Substitutions in a minibinder against a DinB-like protein

How can a small helical protein cover a surface where exposed aromatic rings and glycine-rich stretches of helix lie beside charged side chains? It has to bury the nonpolar parts while leaving each charge with water or a partner. Here the surface belongs to a DinB-like domain-containing protein from Streptomyces, and the binder has 69 residues.

Target: MTDNARLVAFVRARLDEEEDVARAAGGEGWRCPAEVPGEIHDRTGAIAFSLRTHGYDHHIARQDPARTLQRIETSRVLLDEYAEVAALDTDRPERDFASGRAFGLGFVVRQMAAEHAGHPEYQVKWLPRFTQ

Starting binder: MSEEEEDDEFFRLMAAYILYIYQYGGLEKIRRLLEFLRNNPDASPEDFEEFLKENGVDEEEFEEFARRQ

The predicted pose of the binder on its target:
Amino acid sequence: MTDNARLVAFVRARLDEEEDVARAAGGEGWRCPAEVPGEIHDRTGAIAFSLRTHGYDHHIARQDPARTLQRIETSRVLLDEYAEVAALDTDRPERDFASGRAFGLGFVVRQMAAEHAGHPEYQVKWLPRFTQ
Amino acid sequence: MSEEEEDDEFFRLMAAYILYIYQYGGLEKIRRLLEFLRNNPDASPEDFEEFLKENGVDEEEFEEFARRQ
Repeated sequence: MTDNARLVAFVRARLDEEEDVARAAGGEGWRCPAEVPGEIHDRTGAIAFSLRTHGYDHHIARQDPARTLQRIETSRVLLDEYAEVAALDTDRPERDFASGRAFGLGFVVRQMAAEHAGHPEYQVKWLPRFTQ
Repeated sequence: MSEEEEDDEFFRLMAAYILYIYQYGGLEKIRRLLEFLRNNPDASPEDFEEFLKENGVDEEEFEEFARRQ
């Protein structure tokens, strides 16, 4: 398996894991009503969470599963396109449009991987190579 | 500017634009770009620049973003 194929597989696995968590949670439209600090309500007004530490509620509400699923869909579209052209994303590319396309997609896929740089399977050699 | 310098700039612009729309542009702009790439495998850098103009890229915002990369 080539290094770019390992990169694609790593990112795909992370997106699959994130999707599973988001779908299991199943909420959307999370908000923090001002009258009840520490509570996070869903779109219907039902209480999704009640937290002792009030400072966390606004951060958590911004992470609702519907927003997560939209980001995952965007990431998968780019990842799938890259996977088809990843062989052209090399250290010594041809100077043509197809190679520029592969380079640009690969740059962004490496940014996706870096969001998971704490994962034990992450490889430091995948850091984006937007060279001088 | 030589052809090699223009090709290197093209690579950087392609990466910068894809990153820009990934971060800020949303799924519709990404699908328009990918459709352009799939339908124009022999496109030139000039064709790509024309695509950017037609799709409403704010030149000031994009240039600032690209300089930070």

All structures and binding changes are computed, and none has been checked by measurement. Each step modifies the reference, meaning the best design so far. In what follows, residues numbered below 70 are the binder's and all others are the target's.

1. In the binder's first helix, Arg12 touches target Phe130 and hydrogen-bonds to the Thr131 backbone, while Ala15 meets Phe103, Phe107 and Phe130. In its second helix, Leu37 contacts Phe97 and Arg101. Is the R12E, A15N, L37Y variant a weaker or stronger partner? Prediction: Much weaker, so the start remains the reference. Tyr37 keeps leucine's contacts, but Glu12 and Asn15 only graze the target. A polar amide probably sits poorly among three phenylalanines, though its effect is not isolated.

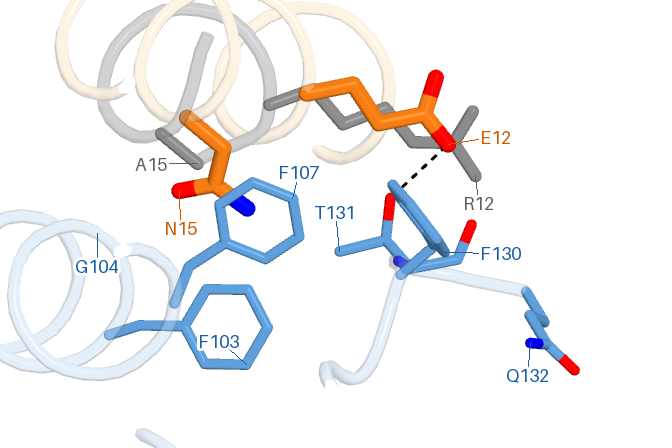
A15N and R12E near target Phe103, Phe107, Phe130 and Thr131, with old side chains gray, new ones orange and target residues blue. These views use one predicted model apiece and draw its polar contacts as dashes; some don't hold up in repeat predictions, and the text doesn't count them.

2. Glu4 brushes Arg95, Arg12 holds Phe130 and Thr131, and second-helix Ile30 rests on Thr74 and Leu78. Are E4T, R12K and I30K expected to increase affinity? Prediction: No; a large decrease is expected. Thr4 has no lasting contact, Lys12 lacks the backbone hydrogen bond, and Lys30 loses Leu78. A charge at this nonpolar seam may be costly.

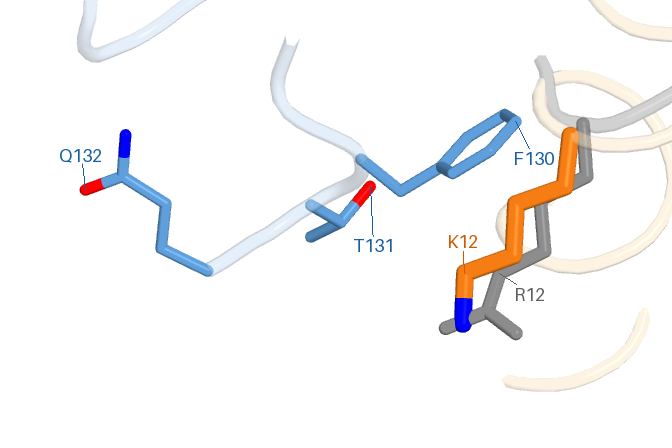
R12K beside target Phe130, Thr131 and Gln132.

3. Leu37 and loop residue Ala43 share Phe97, while Arg12 lies against Phe130. Does the R12Y, L37F, A43F variant outperform the reference? Prediction: No, it underperforms. Tyr12 keeps Phe130 without the bond to Thr131, and Phe43 touches Phe97, but Phe37 retains only Arg101. The added rings apparently cannot repay the lost interactions.

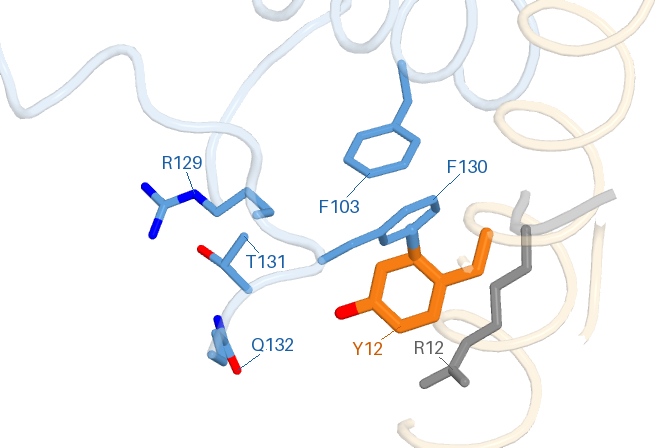
R12Y near target Phe103, Phe130 and Thr131.

4. First-helix Phe10 joins Ala43 on Phe97, and second-helix Leu34 meets Val77, Leu78 and Glu81. In which direction do F10H, L34F and A43W shift affinity? Prediction: Sharply downward. No reliable bound arrangement emerges, so contacts cannot explain the drop.

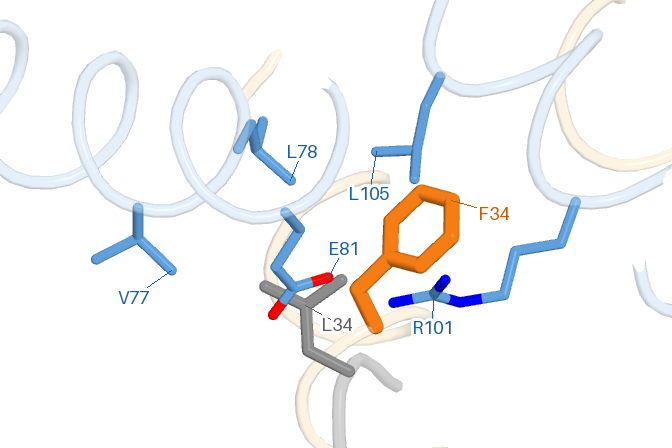
L34F with target Val77, Leu78 and Glu81.

5. Asp8, early in the first helix, forms a salt bridge with Arg95, and Ala43 touches Phe97. Would D8Y and A43L hurt the binder's grip? Prediction: No, they would improve it, and this variant becomes the reference. Tyr8 lies against Phe130, Leu43 keeps Phe97, and Asp7 takes over the salt bridge. The binder may thus bury more nonpolar surface while still pairing with Arg95.

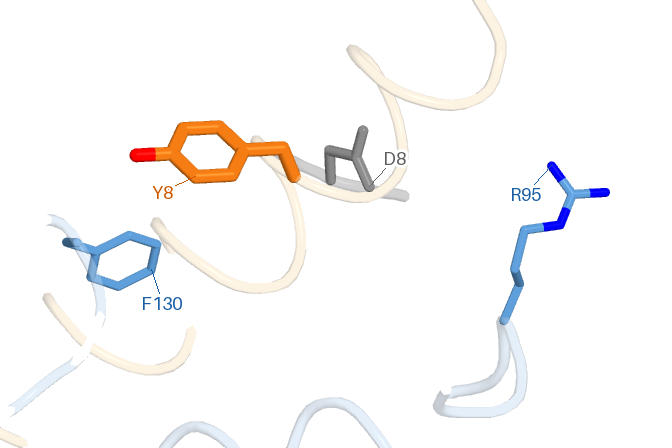
D8Y with target Arg95 and Phe130.

6. Asp7 now pairs with Arg95 and Tyr8 touches Phe130. In the loop, Pro41 grazes Phe97 and Leu43 rests on it. Will the target be bound less tightly after D7W, Y8D, P41I and L43D? Prediction: No, more tightly, and all four are carried forward. Trp7 spans Arg95, Asp96 and Phe97, while Asp8 recovers its salt bridge. Ile41 makes only light contact, and Asp43 stays on Phe97. The broad indole ring plausibly contributes, although no substitution is tested alone.

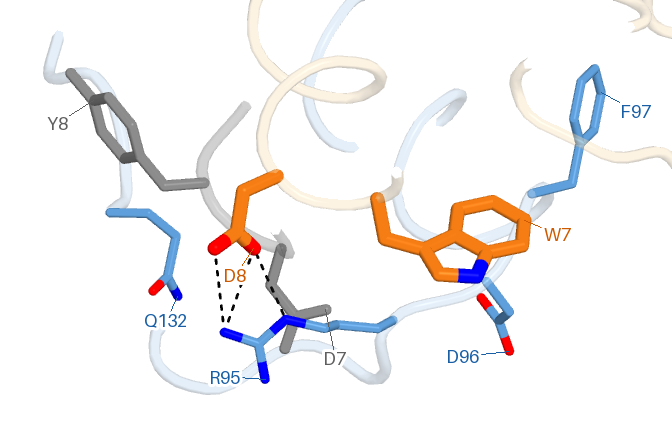
D7W and Y8D near target Arg95, Asp96 and Phe97, with the old binder laid onto the new pose.

7. Phe10 covers Phe97 and Gly100, while Ile41 skims Phe97, Ala98 and Arg101. Is the F10Y, I41E variant a weaker or stronger partner? Prediction: Weaker, it appears. Tyr10 adds a hydrogen bond to the Phe97 backbone and Glu41 stays peripheral, but Leu37 loses Phe97 and its backbone bond to Arg101. The new bond may not repay the cost of stripping water from the hydroxyl.

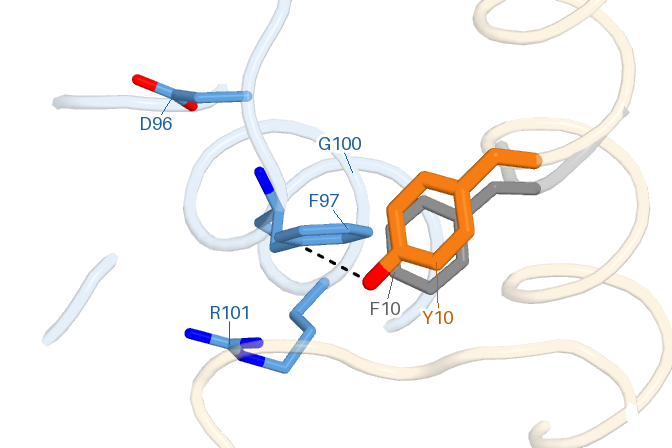
F10Y beside target Phe97 and Gly100.

8. Along the first helix, Asp8 pairs with Arg95, and Phe11 covers Pro93, Ser99, Gly100 and Phe103. Ile18 meets Leu78, Gly104, Leu105 and Val108, and Tyr22 hydrogen-bonds to Ser75. Are D8A, F11G, I18V and Y22W expected to increase affinity? Prediction: No; a decrease is expected. Trp22 keeps the hydrogen bond and reaches further, to Arg71, Gln111 and Glu115. However, Ala8 cannot form the salt bridge, Gly11 hardly reaches the target and Val18 loses Gly104, which probably outweighs any gain.

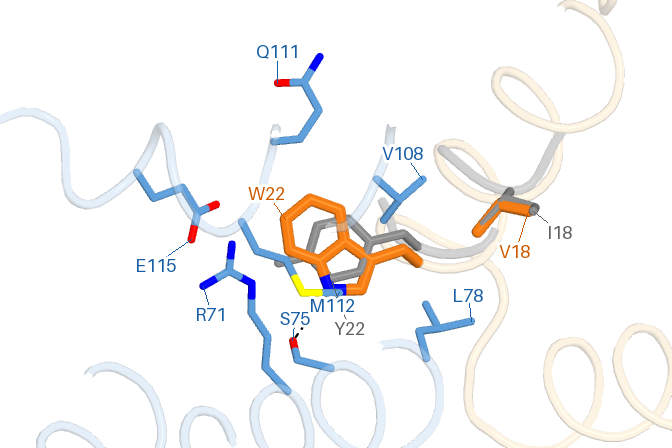
Y22W and I18V among target Ser75, Leu78, Val108 and Met112.

9. Trp7 spans Arg95 through Phe97, Asp43 touches Phe97, and first-helix Ala16 has no stable partner. Does the W7D, A16L, D43A variant outperform the reference? Prediction: No; performance is on par, and the reference stays. Asp7 touches only Arg95, Leu16 reaches Phe130, and Ala43 keeps Phe97. A loss at position 7 may cancel gains elsewhere.

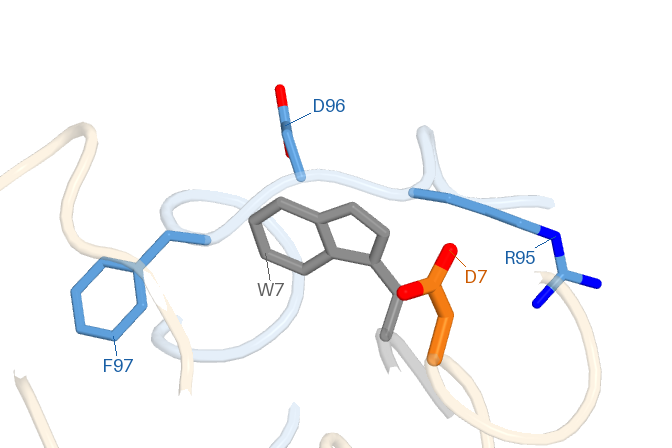
W7D beside target Arg95, Asp96 and Phe97.

10. Trp7 and Phe11 cover much of the stretch from Pro93 to Phe103, Leu37 contacts Phe97 and Arg101, and Ile41 brushes both. In which direction do W7A, F11A, L37M and I41P shift affinity? Prediction: Downward. Ala7 touches Glu94 and Arg95, and Ala11 keeps only Pro93 and Phe103. Met37 lacks the backbone bond to Arg101, and Pro41 remains marginal. Removing two large rings likely leaves the surface less well covered.

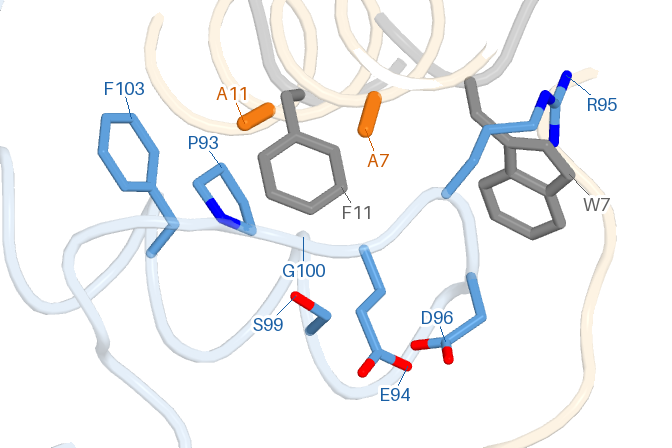
F11A and W7A near target Pro93, Arg95, Gly100 and Phe103.

11. Trp7 lies across Arg95, Asp96 and Phe97, with Ile41 just reaching Phe97. Would W7E and I41P hurt the binder's grip? Prediction: Yes, they would weaken it greatly. Glu7 keeps only Arg95, with no salt bridge, while Pro41 makes the same faint contacts as isoleucine. Lost coverage at position 7 is a plausible cause, but hardly explains the size of the drop.

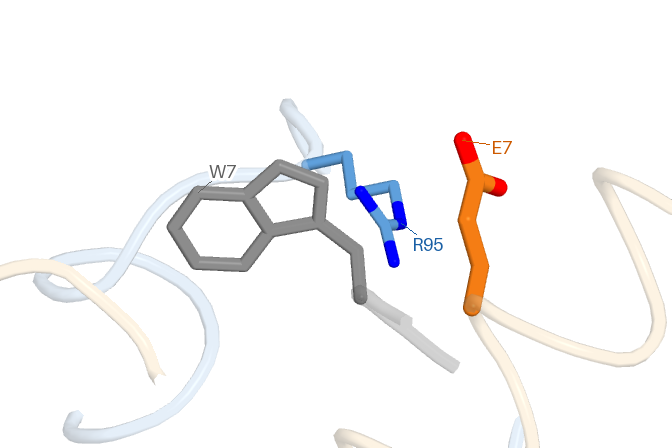
W7E beside target Arg95, with the old binder laid onto the new pose.

12. Ala16 lacks a steady contact, Ile41 skims Phe97, Ala98 and Arg101, and Asp43 sits against Phe97. Will the target be bound less tightly after A16L, I41P and D43A? Prediction: No, more tightly, making this the reference. Leu16 meets Phe130, Pro41 stays at the fringe, and Ala43 touches Phe97. Added nonpolar contact and removal of a charge beside a ring may both help. Step 9 gains nothing with the same Leu16 and Ala43, but differs at positions 7 and 41.

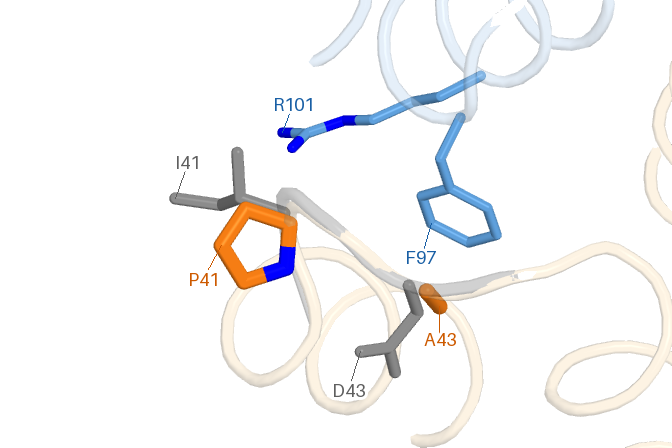
I41P and D43A near target Phe97 and Arg101.

13. Leu37 rests on Phe97 and Arg101, and loop residue Ser44 grazes Phe97. Is the L37E, S44Y variant a weaker or stronger partner? Prediction: Apparently neither, so the reference stays. Glu37 keeps both neighbors and forms a salt bridge with Arg101, while Tyr44 finds no lasting partner. The bridge from binder Arg38 to Glu81 disappears, perhaps offsetting the new one.

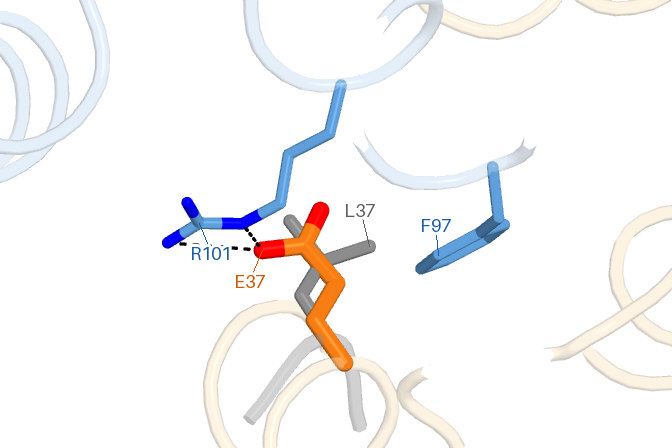
L37E beside target Phe97 and Arg101.

14. Tyr22 bonds to Ser75 amid Thr74, Leu78, Val108 and Met112. Phe11 reaches from Pro93 to Phe103, and Leu37 meets Phe97 and Arg101. Are F11A, Y22S and L37M expected to increase affinity? Prediction: No; a decrease is expected. Met37 preserves the contacts, but Ala11 keeps only Phe103 and Ser22 scarcely reaches the target. Serine has a hydroxyl, yet seems too short to stand in for tyrosine.

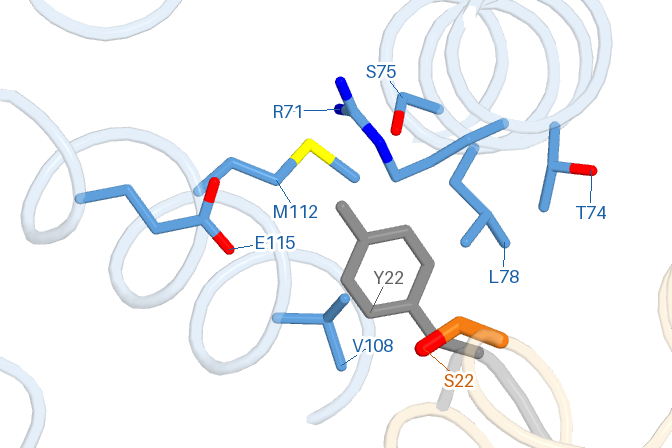
Y22S among target Thr74, Ser75, Leu78, Val108 and Met112.

15. Trp7 covers Arg95 through Phe97, Leu34 touches Glu81, and Ala43 meets Phe97. Does the W7Q, L34H, A43W variant outperform the reference? Prediction: No, it falls far short. Gln7 keeps only Arg95, and Asp8 loses its salt bridge. His34 touches Val77 and Glu81, and Trp43 stays on Phe97. Step 4 also puts rings at 34 and 43, so bulk may be unwelcome at one or both.

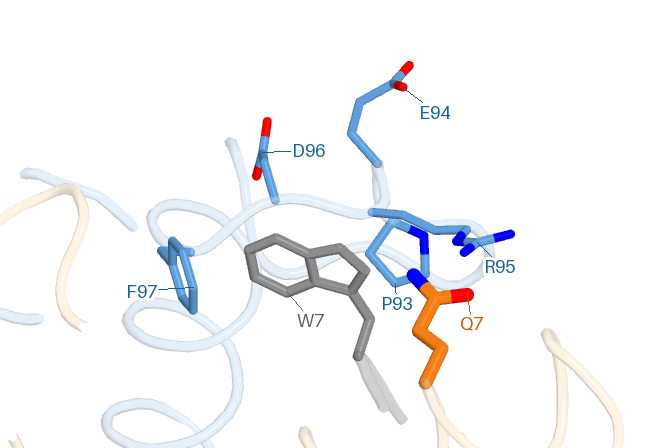
W7Q near target Arg95, Asp96 and Phe97.

16. Trp7 lies against Arg95, Asp96 and Phe97, while Asp8 pairs with Arg95. In which direction do W7R and D8E shift affinity? Prediction: Neither; affinity is likely unchanged, and the reference stays. Arg7 rests against Arg95 despite their like charges, and Glu8 has no steady contact. The contacts do not explain this tolerance, which suggests that neither the tryptophan nor the salt bridge is indispensable.

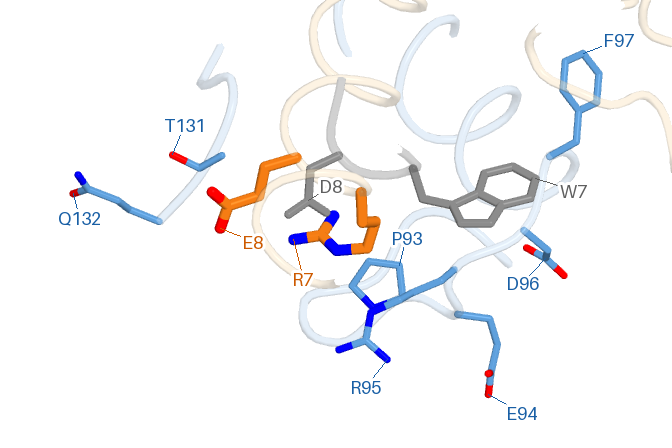
W7R and D8E near target Glu94, Arg95, Asp96 and Phe97.

The best design overall comes from step 12. It differs from the start only by D7W and A16L, and is predicted to bind far better.

Its sequence: MSEEEEWDEFFRLMALYILYIYQYGGLEKIRRLLEFLRNNPDASPEDFEEFLKENGVDEEEFEEFARRQ

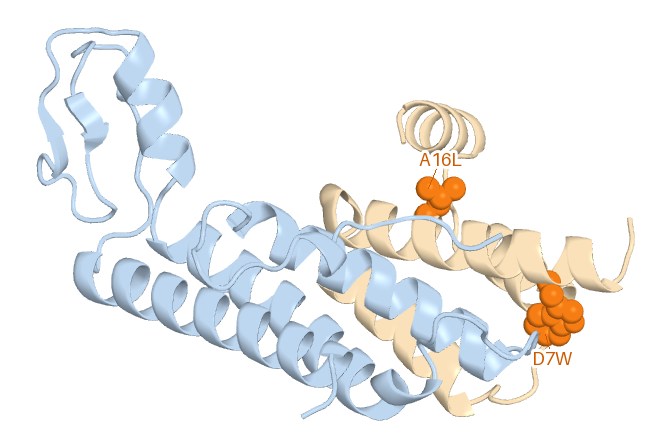
The whole final complex, with the target pale blue, the binder pale orange and side chains that differ from the start as orange spheres.

The predictions favor a broad nonpolar face on the binder's first helix. Phe10, Phe11 and Met14 cover the region around target Phe97 and Gly100, and small Ala15 fits among three phenylalanines. Ile18 and Leu19 meet Val108, and Tyr22 combines packing with a hydrogen bond to Ser75. At the edges, the preferred combination is Trp7 and Asp8 beside Arg95, with Arg12 and Leu16 against Phe130.

On the second helix, they favor aliphatic side chains at 27, 30 and 34, and leucine or possibly glutamate at 37, followed by a non-aromatic loop residue at 43. They disfavor variants that shrink Phe11 or Tyr22, put polar groups at 10, 15 or 30, or add rings at 34, 37 or 43. Because every step combines substitutions, these preferences for single positions remain inferences.